# Refining a nanobody against an HxlR-type helix-turn-helix protein

The target was an HTH hxlR-type domain-containing protein from Bacteroidales, possibly a single domain of it, and the binder was a 124-residue nanobody. Residues are numbered sequentially along each chain, not by an antibody scheme.

Target: MYVKKNPMDYSDCPVRIAIDVLSSSWNAWLISEISKGVVRPCDLQRSISIAPKRVLTKQLGELEKMGILEKKVYPVLPLKVEYSLTEAGKGLIPIIDQMWQWGDHYKEDYINNTKLI

Starting nanobody: QVQLVESGGGLVQAGGSLRLSCAASGRTDSLQVMGWFRRAPGKEREFVATILLEEGITFYTDSVKGRFTISRDHAKNTVSLQMNSLRPEDTAVYYCAADDWLSVSENPSGYDYWGQGTRVTVSA

Predicted structure:
């Protein structure tokens, strides 16, 4: 059961934390790609090419602030930046995998059940 | 869409100082870097300085190190370039540049957003 409220409400339903982290359009895809070694912003853009650059940039920053990603900045020109998963971020991988499996398994039923006759 | 507007250009004697400002407006919440390029008469644009907006890390071309300081006003999406100990060779049109990616390059093609420029003239 998902209930989104202010941050002080998470003690009643910790699953809301995972829902909040994964609720933005590209967060699950970004986490998955980083786990596979796609760690530079330009490579992530190529992997998720349907996502606007501005949206990916914003979502990467949010994931970093939430403690899901960390960023390594190499202060050289041209600038080099690499993302990696934190321990919390790594913990989301099996959750994302099971969400994918569930969605793949039930998608036909979902599509049929949400059609209007 | 991001619009960049420079201000603070002008005429100054060698050894003097100027402070340029660049104000970003529009959809600025995703901007990651802002900086300055300049174009002297008859020359190509050259990199001057960039700041990482969240991290605060700064980069300068060698010819301005120790003389120029780039800084950011967190509340206003404004970047300033304090130019001290100015020399006649600093004479140029100064352009503000910005990008949504966390990337810094001496190549102008690395930046999607540009201002119209502000002229700085340093007299001998």
């Amino acid at each position: 059961m998902y209930v989104k409220k202010n941050p002080m409400d998470y003690s009643d339903c910790p699953v809301r934390i995972a829902i909040d982290v994964l609720s933005s359009s590209w967060n699950a895809w970004l986490i998955s790609e980083i786990s596979k070694g796609v760690v530079r912003p330009c490579d992530l853009q190529r992997s998720i090419s349907i996502a606007p650059k501005r949206v990916l940039t914003k979502q990467l920053g949010e994931l970093e602030k939430m403690g899901i990603l960390e960023k390594k900045v190499y202060p050289v020109l041209p600038l080099k930046v690499e993302y990696s998963l934190t321990e919390a971020g790594k913990g989301l991988i099996p959750i994302i995998d099971q969400m994918w499996q569930w969605g793949d398994h039930y998608k036909e039923d979902y599509i049929n059940n949400t059609k209007l006759i | 869409q991001v619009q960049l507007v420079e201000s603070g250009g002008g005429l100054v004697q060698a050894g003097g100082s100027l402070r340029l400002s660049c104000a970003a407006s529009g959809r600025t919440d995703s901007l990651q870097v802002m900086g300055w390029f300049r174009r002297a008469p008859g020359k190509e644009r050259e990199f001057v300085a960039t700041i990482l907006l969240e991290e605060g890390i700064t980069f300068y071309t060698d010819s301005v190190k120790g003389r120029f300081t780039i800084s950011r006003d967190h509340a206003k999406n404004t970047v300033s370039l304090q130019m001290n100990s100015l020399r006649p060779e600093d004479t140029a049109v100064y352009y503000c540049a910005a990008d949504d990616w966390l990337s810094v390059s001496e190549n102008p093609s690395g930046y999607d957003y540009w201002g119209q420029g502000t002229r700085v003239t340093v007299s001998a």

All structures here were predicted by computer, and every outcome was judged from the modelled interface rather than measured.

The starting design lay across two kinds of surface. On the target's basic, helical side, binder D99 and D112 formed salt bridges with target K53, binder D29 paired with target K58, and binder D100 and W101 rested against the helices. On the more hydrophobic side, binder F59 in CDR2 and L102 and V104 in CDR3 covered the target's loop and strand from P75 to V81. Each step was made on the current lead, the best design up to that point.

## 1. D100E

With D100E in CDR3, the nanobody was predicted to bind about as tightly as the starting design. The longer acid kept the backbone hydrogen bond to target T57 and still lay against target R54, but left target K53. The salt bridge from binder D29 to target K58 also disappeared, at no evident net cost. The swap was not kept.

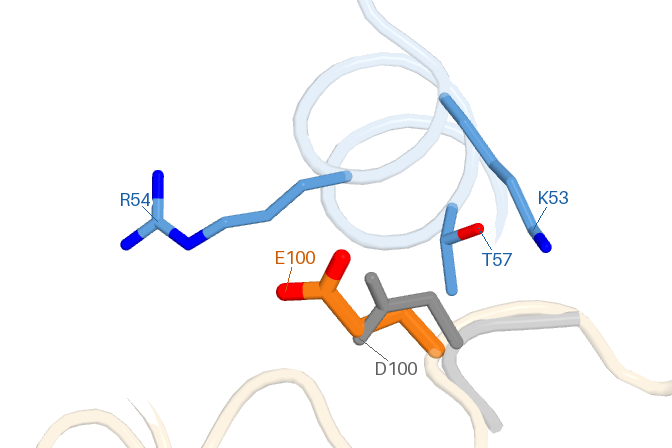
D100E beside target K53, R54 and T57, with the old side chain gray, the new one orange and target residues blue. These views use one predicted model apiece and draw its polar contacts as dashes; the text counts only contacts that most of the models share.

## 2. L102D and S103R

Incorporating L102D and S103R into CDR3 was predicted to reduce affinity sharply. Binder L102 had nestled against target K71, L79 and V81, whereas S103 only grazed target L79. The variant could not be placed reliably and was dropped. Burying an acid among nonpolar groups was a plausible cause, though this step could not separate the swaps.

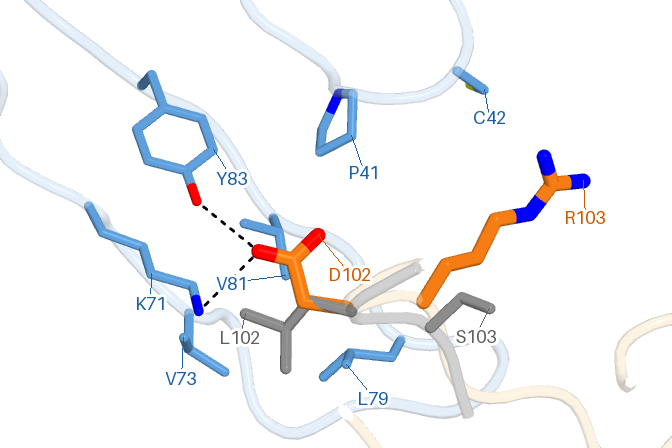
L102D and S103R, with target residues including K71, V73, L79 and V81.

## 3. S103G and G110H

For the binder carrying S103G and G110H in CDR3, predicted association was on par with the current lead, which stayed. Glycine brushed target L79 as serine had, and position 110 made no lasting contact either way. Binder D29 lost its bridge to target K58, and binder D100 came away from target R54, without an apparent penalty.

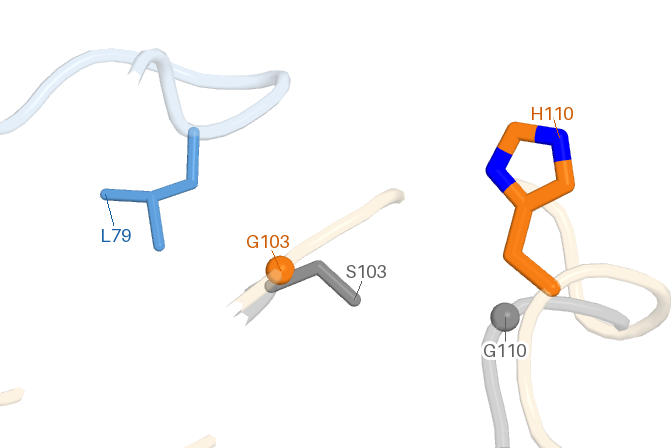
S103G and G110H, shown with target L79.

## 4. D99K

The CDR3 swap D99K hindered predicted binding and was discarded. It replaced an acid paired with target K53 by another positive charge. No dependable binding arrangement emerged, but repulsion from this basic patch was a reasonable inference.

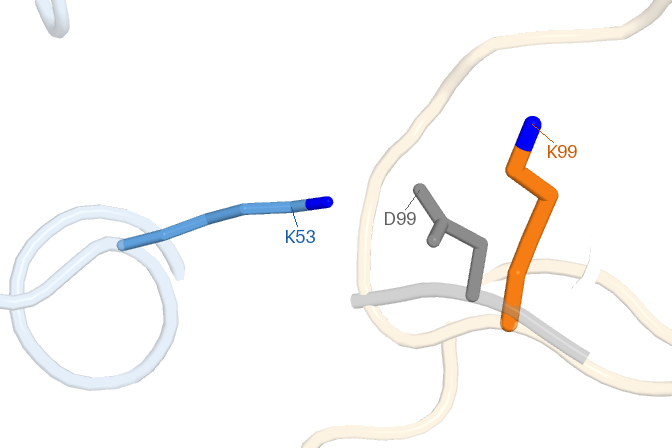
D99K, shown with target K53.

## 5. L102D

With L102D alone, the nanobody was predicted to bind far more loosely, so the current lead stood. Leucine's fit against target K71, L79 and V81 gave way to an uncertain placement. This swap was thus enough to produce a large loss without S103R. Aspartate is shorter than leucine and costly to strip of water, and the nearby target lysine apparently did not compensate.

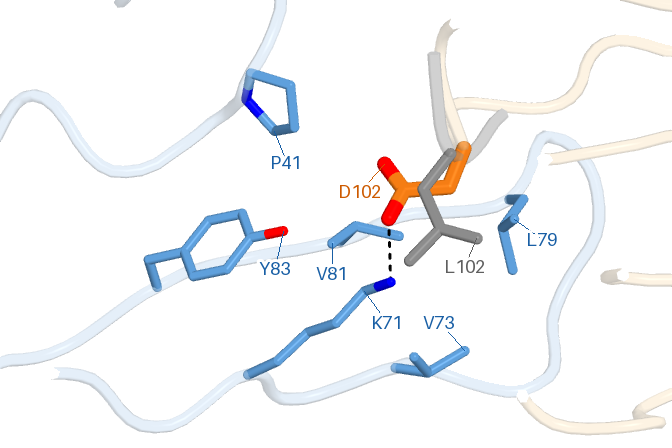
L102D amid target P41, K71, V73, L79, V81 and Y83.

## 6. R27S

Introducing R27S into CDR1 left expected affinity essentially unaltered, and it was not adopted. Binder R27 had leaned on target R54, bringing like charges together; serine scarcely reached it. Relief from repulsion may have offset the lost packing and the bridge from binder D29 to target K58, which vanished again.

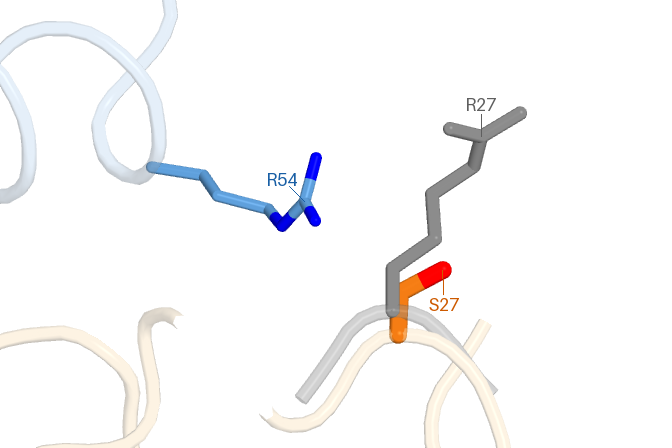
R27S, shown with target R54.

## 7. W101S and L102E

With W101S and L102E in CDR3, modelled association was disfavored relative to the current lead, and the pair was set aside. Binder W101 had covered target P41, Q45, K53 and L56, next to the patch held by binder L102. The new contacts could not be established. Another acid at 102 was a likely liability, though the share due to losing tryptophan was unknown.

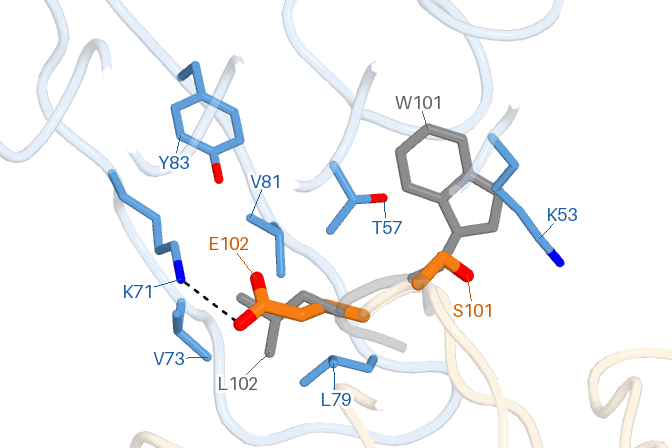
W101S and L102E, with target residues including K53, T57, K71, L79 and V81.

## 8. D99L and D100E

Together, D99L and D100E were computed to be binding-neutral, leaving the current lead in place. Leucine gave up the salt bridge to target K53 and found no steady partner. Binder E100 behaved as in step 1, and D29 again parted from target K58. The bridge from position 99 therefore looked dispensable here, suggesting that D99K had done more than simply remove it.

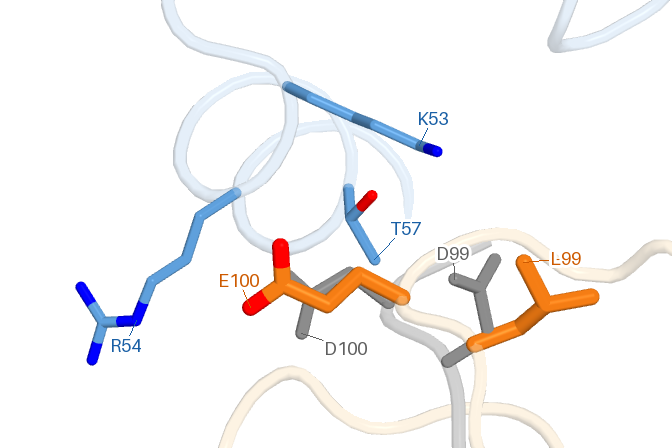
D99L and D100E with target K53, R54 and T57.

## 9. F59M

With F59M in CDR2, the nanobody was predicted to bind much like the current lead, which was retained. Methionine still lay along target P75, V76 and L77 but no longer reached L79. Binder D29 and D100 also lost their respective contacts with target K58 and R54. A flexible nonpolar chain seemed able to do most of the aromatic ring's work.

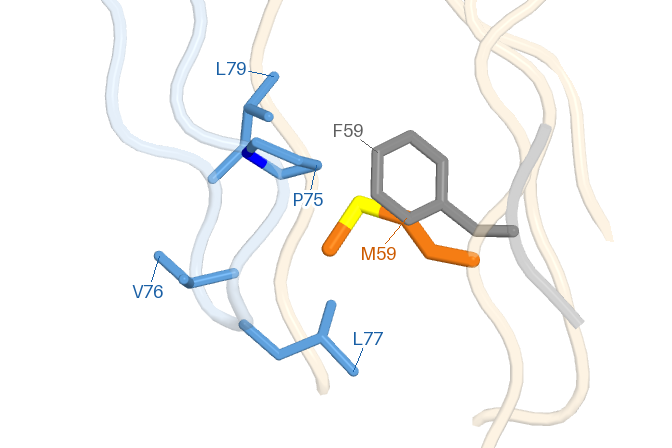
F59M along target P75, V76, L77 and L79.

## 10. D29W and W101Q

Incorporating D29W in CDR1 and W101Q in CDR3 lowered predicted affinity, and neither was kept. The swaps removed the acid facing target K58 and the large ring against target P41, Q45, K53 and L56. Earlier variants had tolerated losing that salt bridge, so added bulk at 29 or glutamine at 101 seemed likelier causes. Without a trustworthy placement, the contacts could not settle it.

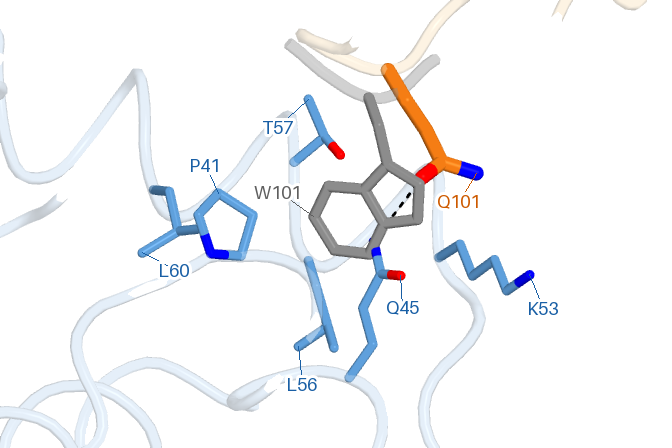
W101Q with target P41, Q45, K53, L56, T57 and L60.

## 11. D99L and S103R

For the binder carrying D99L and S103R, computed association was less favorable, and the current lead remained. Binder D99 had paired with target K53 and binder S103 had skimmed target L79, but their replacements could not be located with confidence. Because D99L had been tolerated alongside D100E, suspicion fell on the large, positive arginine, although it was never tested alone.

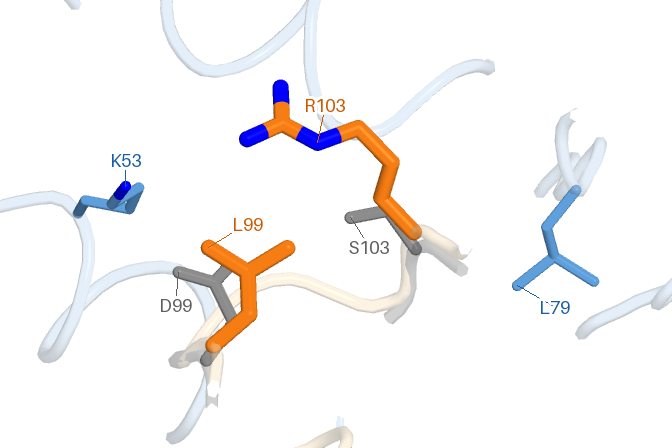
D99L and S103R with target K53 and L79.

## 12. V104Y and E106W

The CDR3 swaps V104Y and E106W greatly hindered predicted binding and were rejected. Both original residues had touched target L77, and binder V104 also met target L79 through packing and a backbone-to-backbone hydrogen bond. Such a bond needs closely aligned chains, which bulky aromatics may have prevented, though the variant's structure was too uncertain to show this.

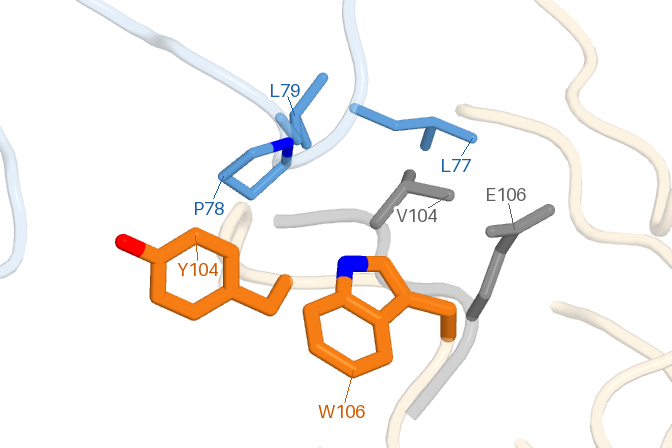
V104Y and E106W with target L77, P78 and L79.

## 13. L102V

With L102V, the nanobody was predicted to hold the target far more loosely, and the swap was dropped. No reliable arrangement was found, even though valine preserved the nonpolar character facing target K71, L79 and V81. Valine is shorter and branches closer to the backbone, so this site probably depended on leucine's reach and shape.

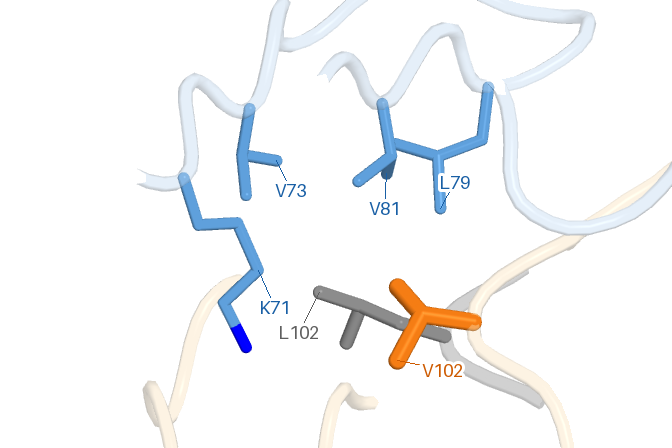
L102V with target K71, V73, L79 and V81.

## 14. W101T and S105T

Incorporating W101T and S105T into CDR3 was predicted to boost affinity, and both entered the current lead. Where tryptophan had spanned target P41, Q45, K53 and L56, threonine met only K53. Binder T105 lightly touched target L77 and P78, where serine had made no steady contact.

Meanwhile, binder D29 and D99 lost their salt bridges, and D100 lost its backbone hydrogen bond to target T57. These contacts did not explain the gain. Branched threonines may have favored a useful loop shape, but neither swap could be credited alone.

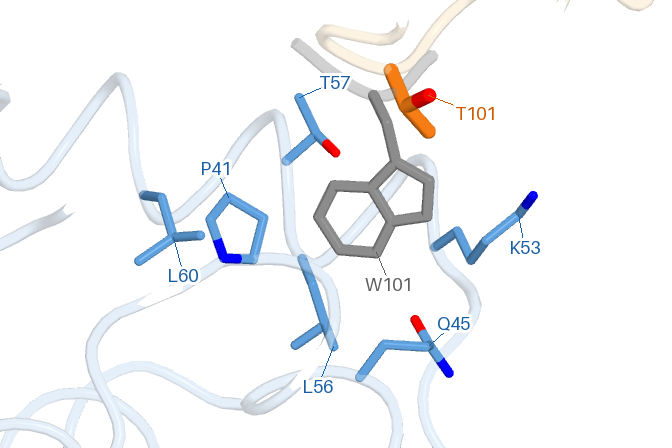
W101T with target P41, Q45, K53, L56, T57 and L60.

## 15. F59D

With F59D added, predicted association was strongly disfavored relative to the new lead, so F59 stayed. Its ring had lain across target P75, V76, L77 and L79, and the variant had no convincing placement. Unlike methionine, a short, charged side chain presumably offered little to this hydrophobic loop.

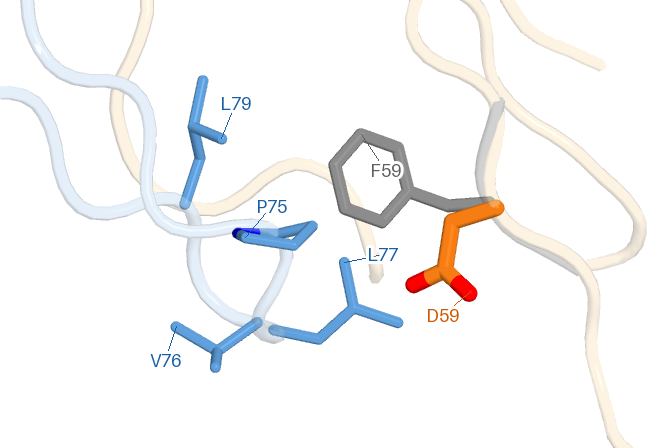
F59D laid onto the earlier design's pose, with target P75, V76, L77 and L79.

## 16. F59P

F59P severely hindered modelled binding and was also discarded. Its contacts were unresolved, but proline's compact ring probably could not cover target P75, V76 and L77 as phenylalanine and methionine had. Proline also restricts the backbone and removes its amide hydrogen, which may have distorted this part of CDR2.

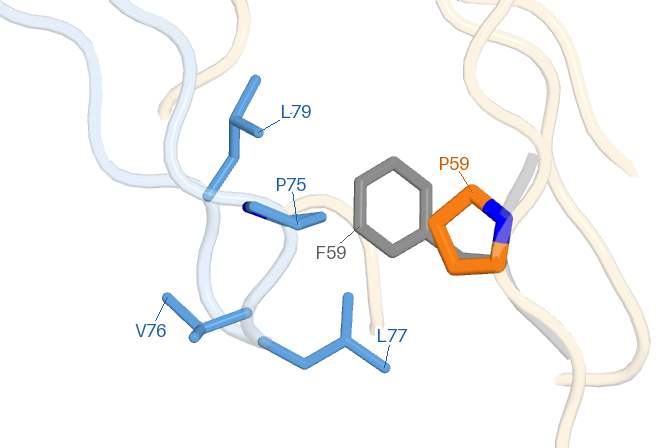
F59P laid onto the earlier design's pose, with target P75, V76, L77 and L79.

## 17. D100Y

With D100Y, the nanobody was predicted to bind far more tightly, and it became the current lead. In the preceding lead, binder D100 had rested only on target R54. Tyrosine lay against both target K53 and R54 and restored the backbone hydrogen bond to target T57. Binder D99 regained its bridge to target K53, binder T101 shifted from that lysine to target P41 and C42, and binder I57 left target V73.

Lysine and arginine have long hydrocarbon stems that an aromatic ring can cover. That packing, with the accompanying rearrangement, may explain a gain that glutamate had not delivered in the starting design.

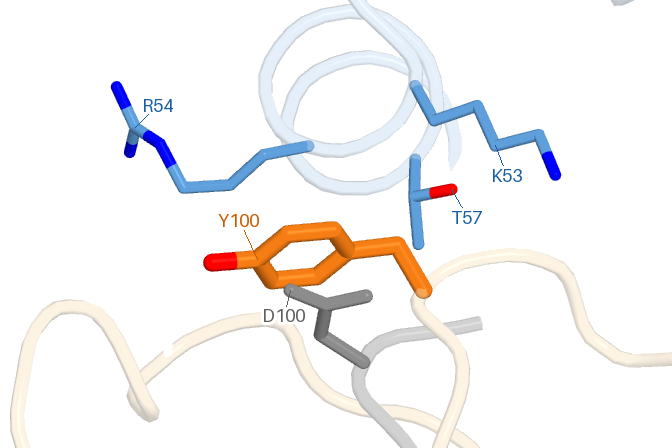
D100Y with target K53, R54 and T57.

## 18. S30R and D99F

Adding S30R in CDR1 and D99F in CDR3 cut expected affinity steeply, and neither was carried forward. Binder S30 had sat at the fringe of target R54, T57 and K58, while binder D99 paired with target K53. The variant could not be positioned reliably. Adding a positive charge and removing an acid beside this basic surface may have been responsible, as may crowding.

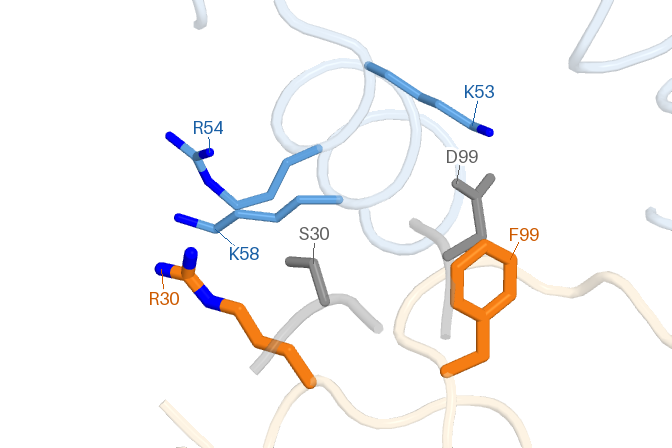
S30R and D99F with target K53, R54 and K58.

## The final design and what the target wants

The best design came from step 17 and carried D100Y, W101T and S105T. It had a confidently modelled interface and was predicted to bind far better than the start.

Final nanobody: QVQLVESGGGLVQAGGSLRLSCAASGRTDSLQVMGWFRRAPGKEREFVATILLEEGITFYTDSVKGRFTISRDHAKNTVSLQMNSLRPEDTAVYYCAADYTLSVTENPSGYDYWGQGTRVTVSA

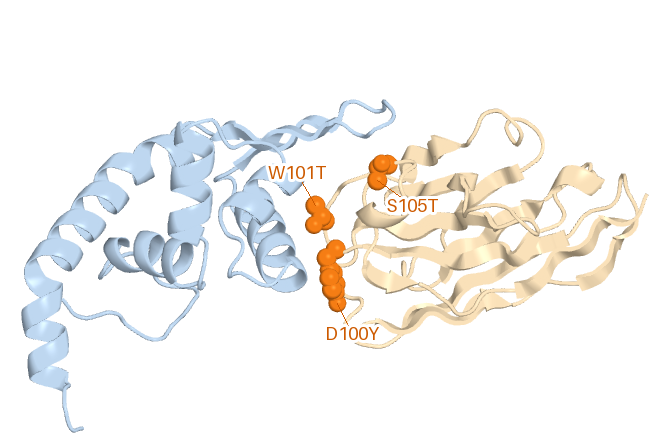
The whole final complex, with the target pale blue, the binder pale orange and side chains that differ from the start as orange spheres.

Against the target's loop and strands, the predictions favored nonpolar side chains with enough reach: leucine at binder 102 and phenylalanine at 59, where methionine was also tolerated. Aspartate at either site, valine at 102 and proline at 59 were strongly disfavored. So was jointly putting large aromatics at binder 104 and 106, where V104 paired its backbone with target L79.

Against the helices, the predictions favored tyrosine at binder 100, lying on target K53 and R54 with a backbone hydrogen bond to T57, in a CDR3 carrying threonines at 101 and 105. Binder D99 and D112 supplied acidic partners for target K53, although the bridge from 99 was not always needed. Every variant that added a lysine or arginine, at binder 30, 99 or 103, fared worse, with only D99K tested alone. Overall, the predictions favored well-fitted packing on both surfaces, with no extra positive charge near the basic helices.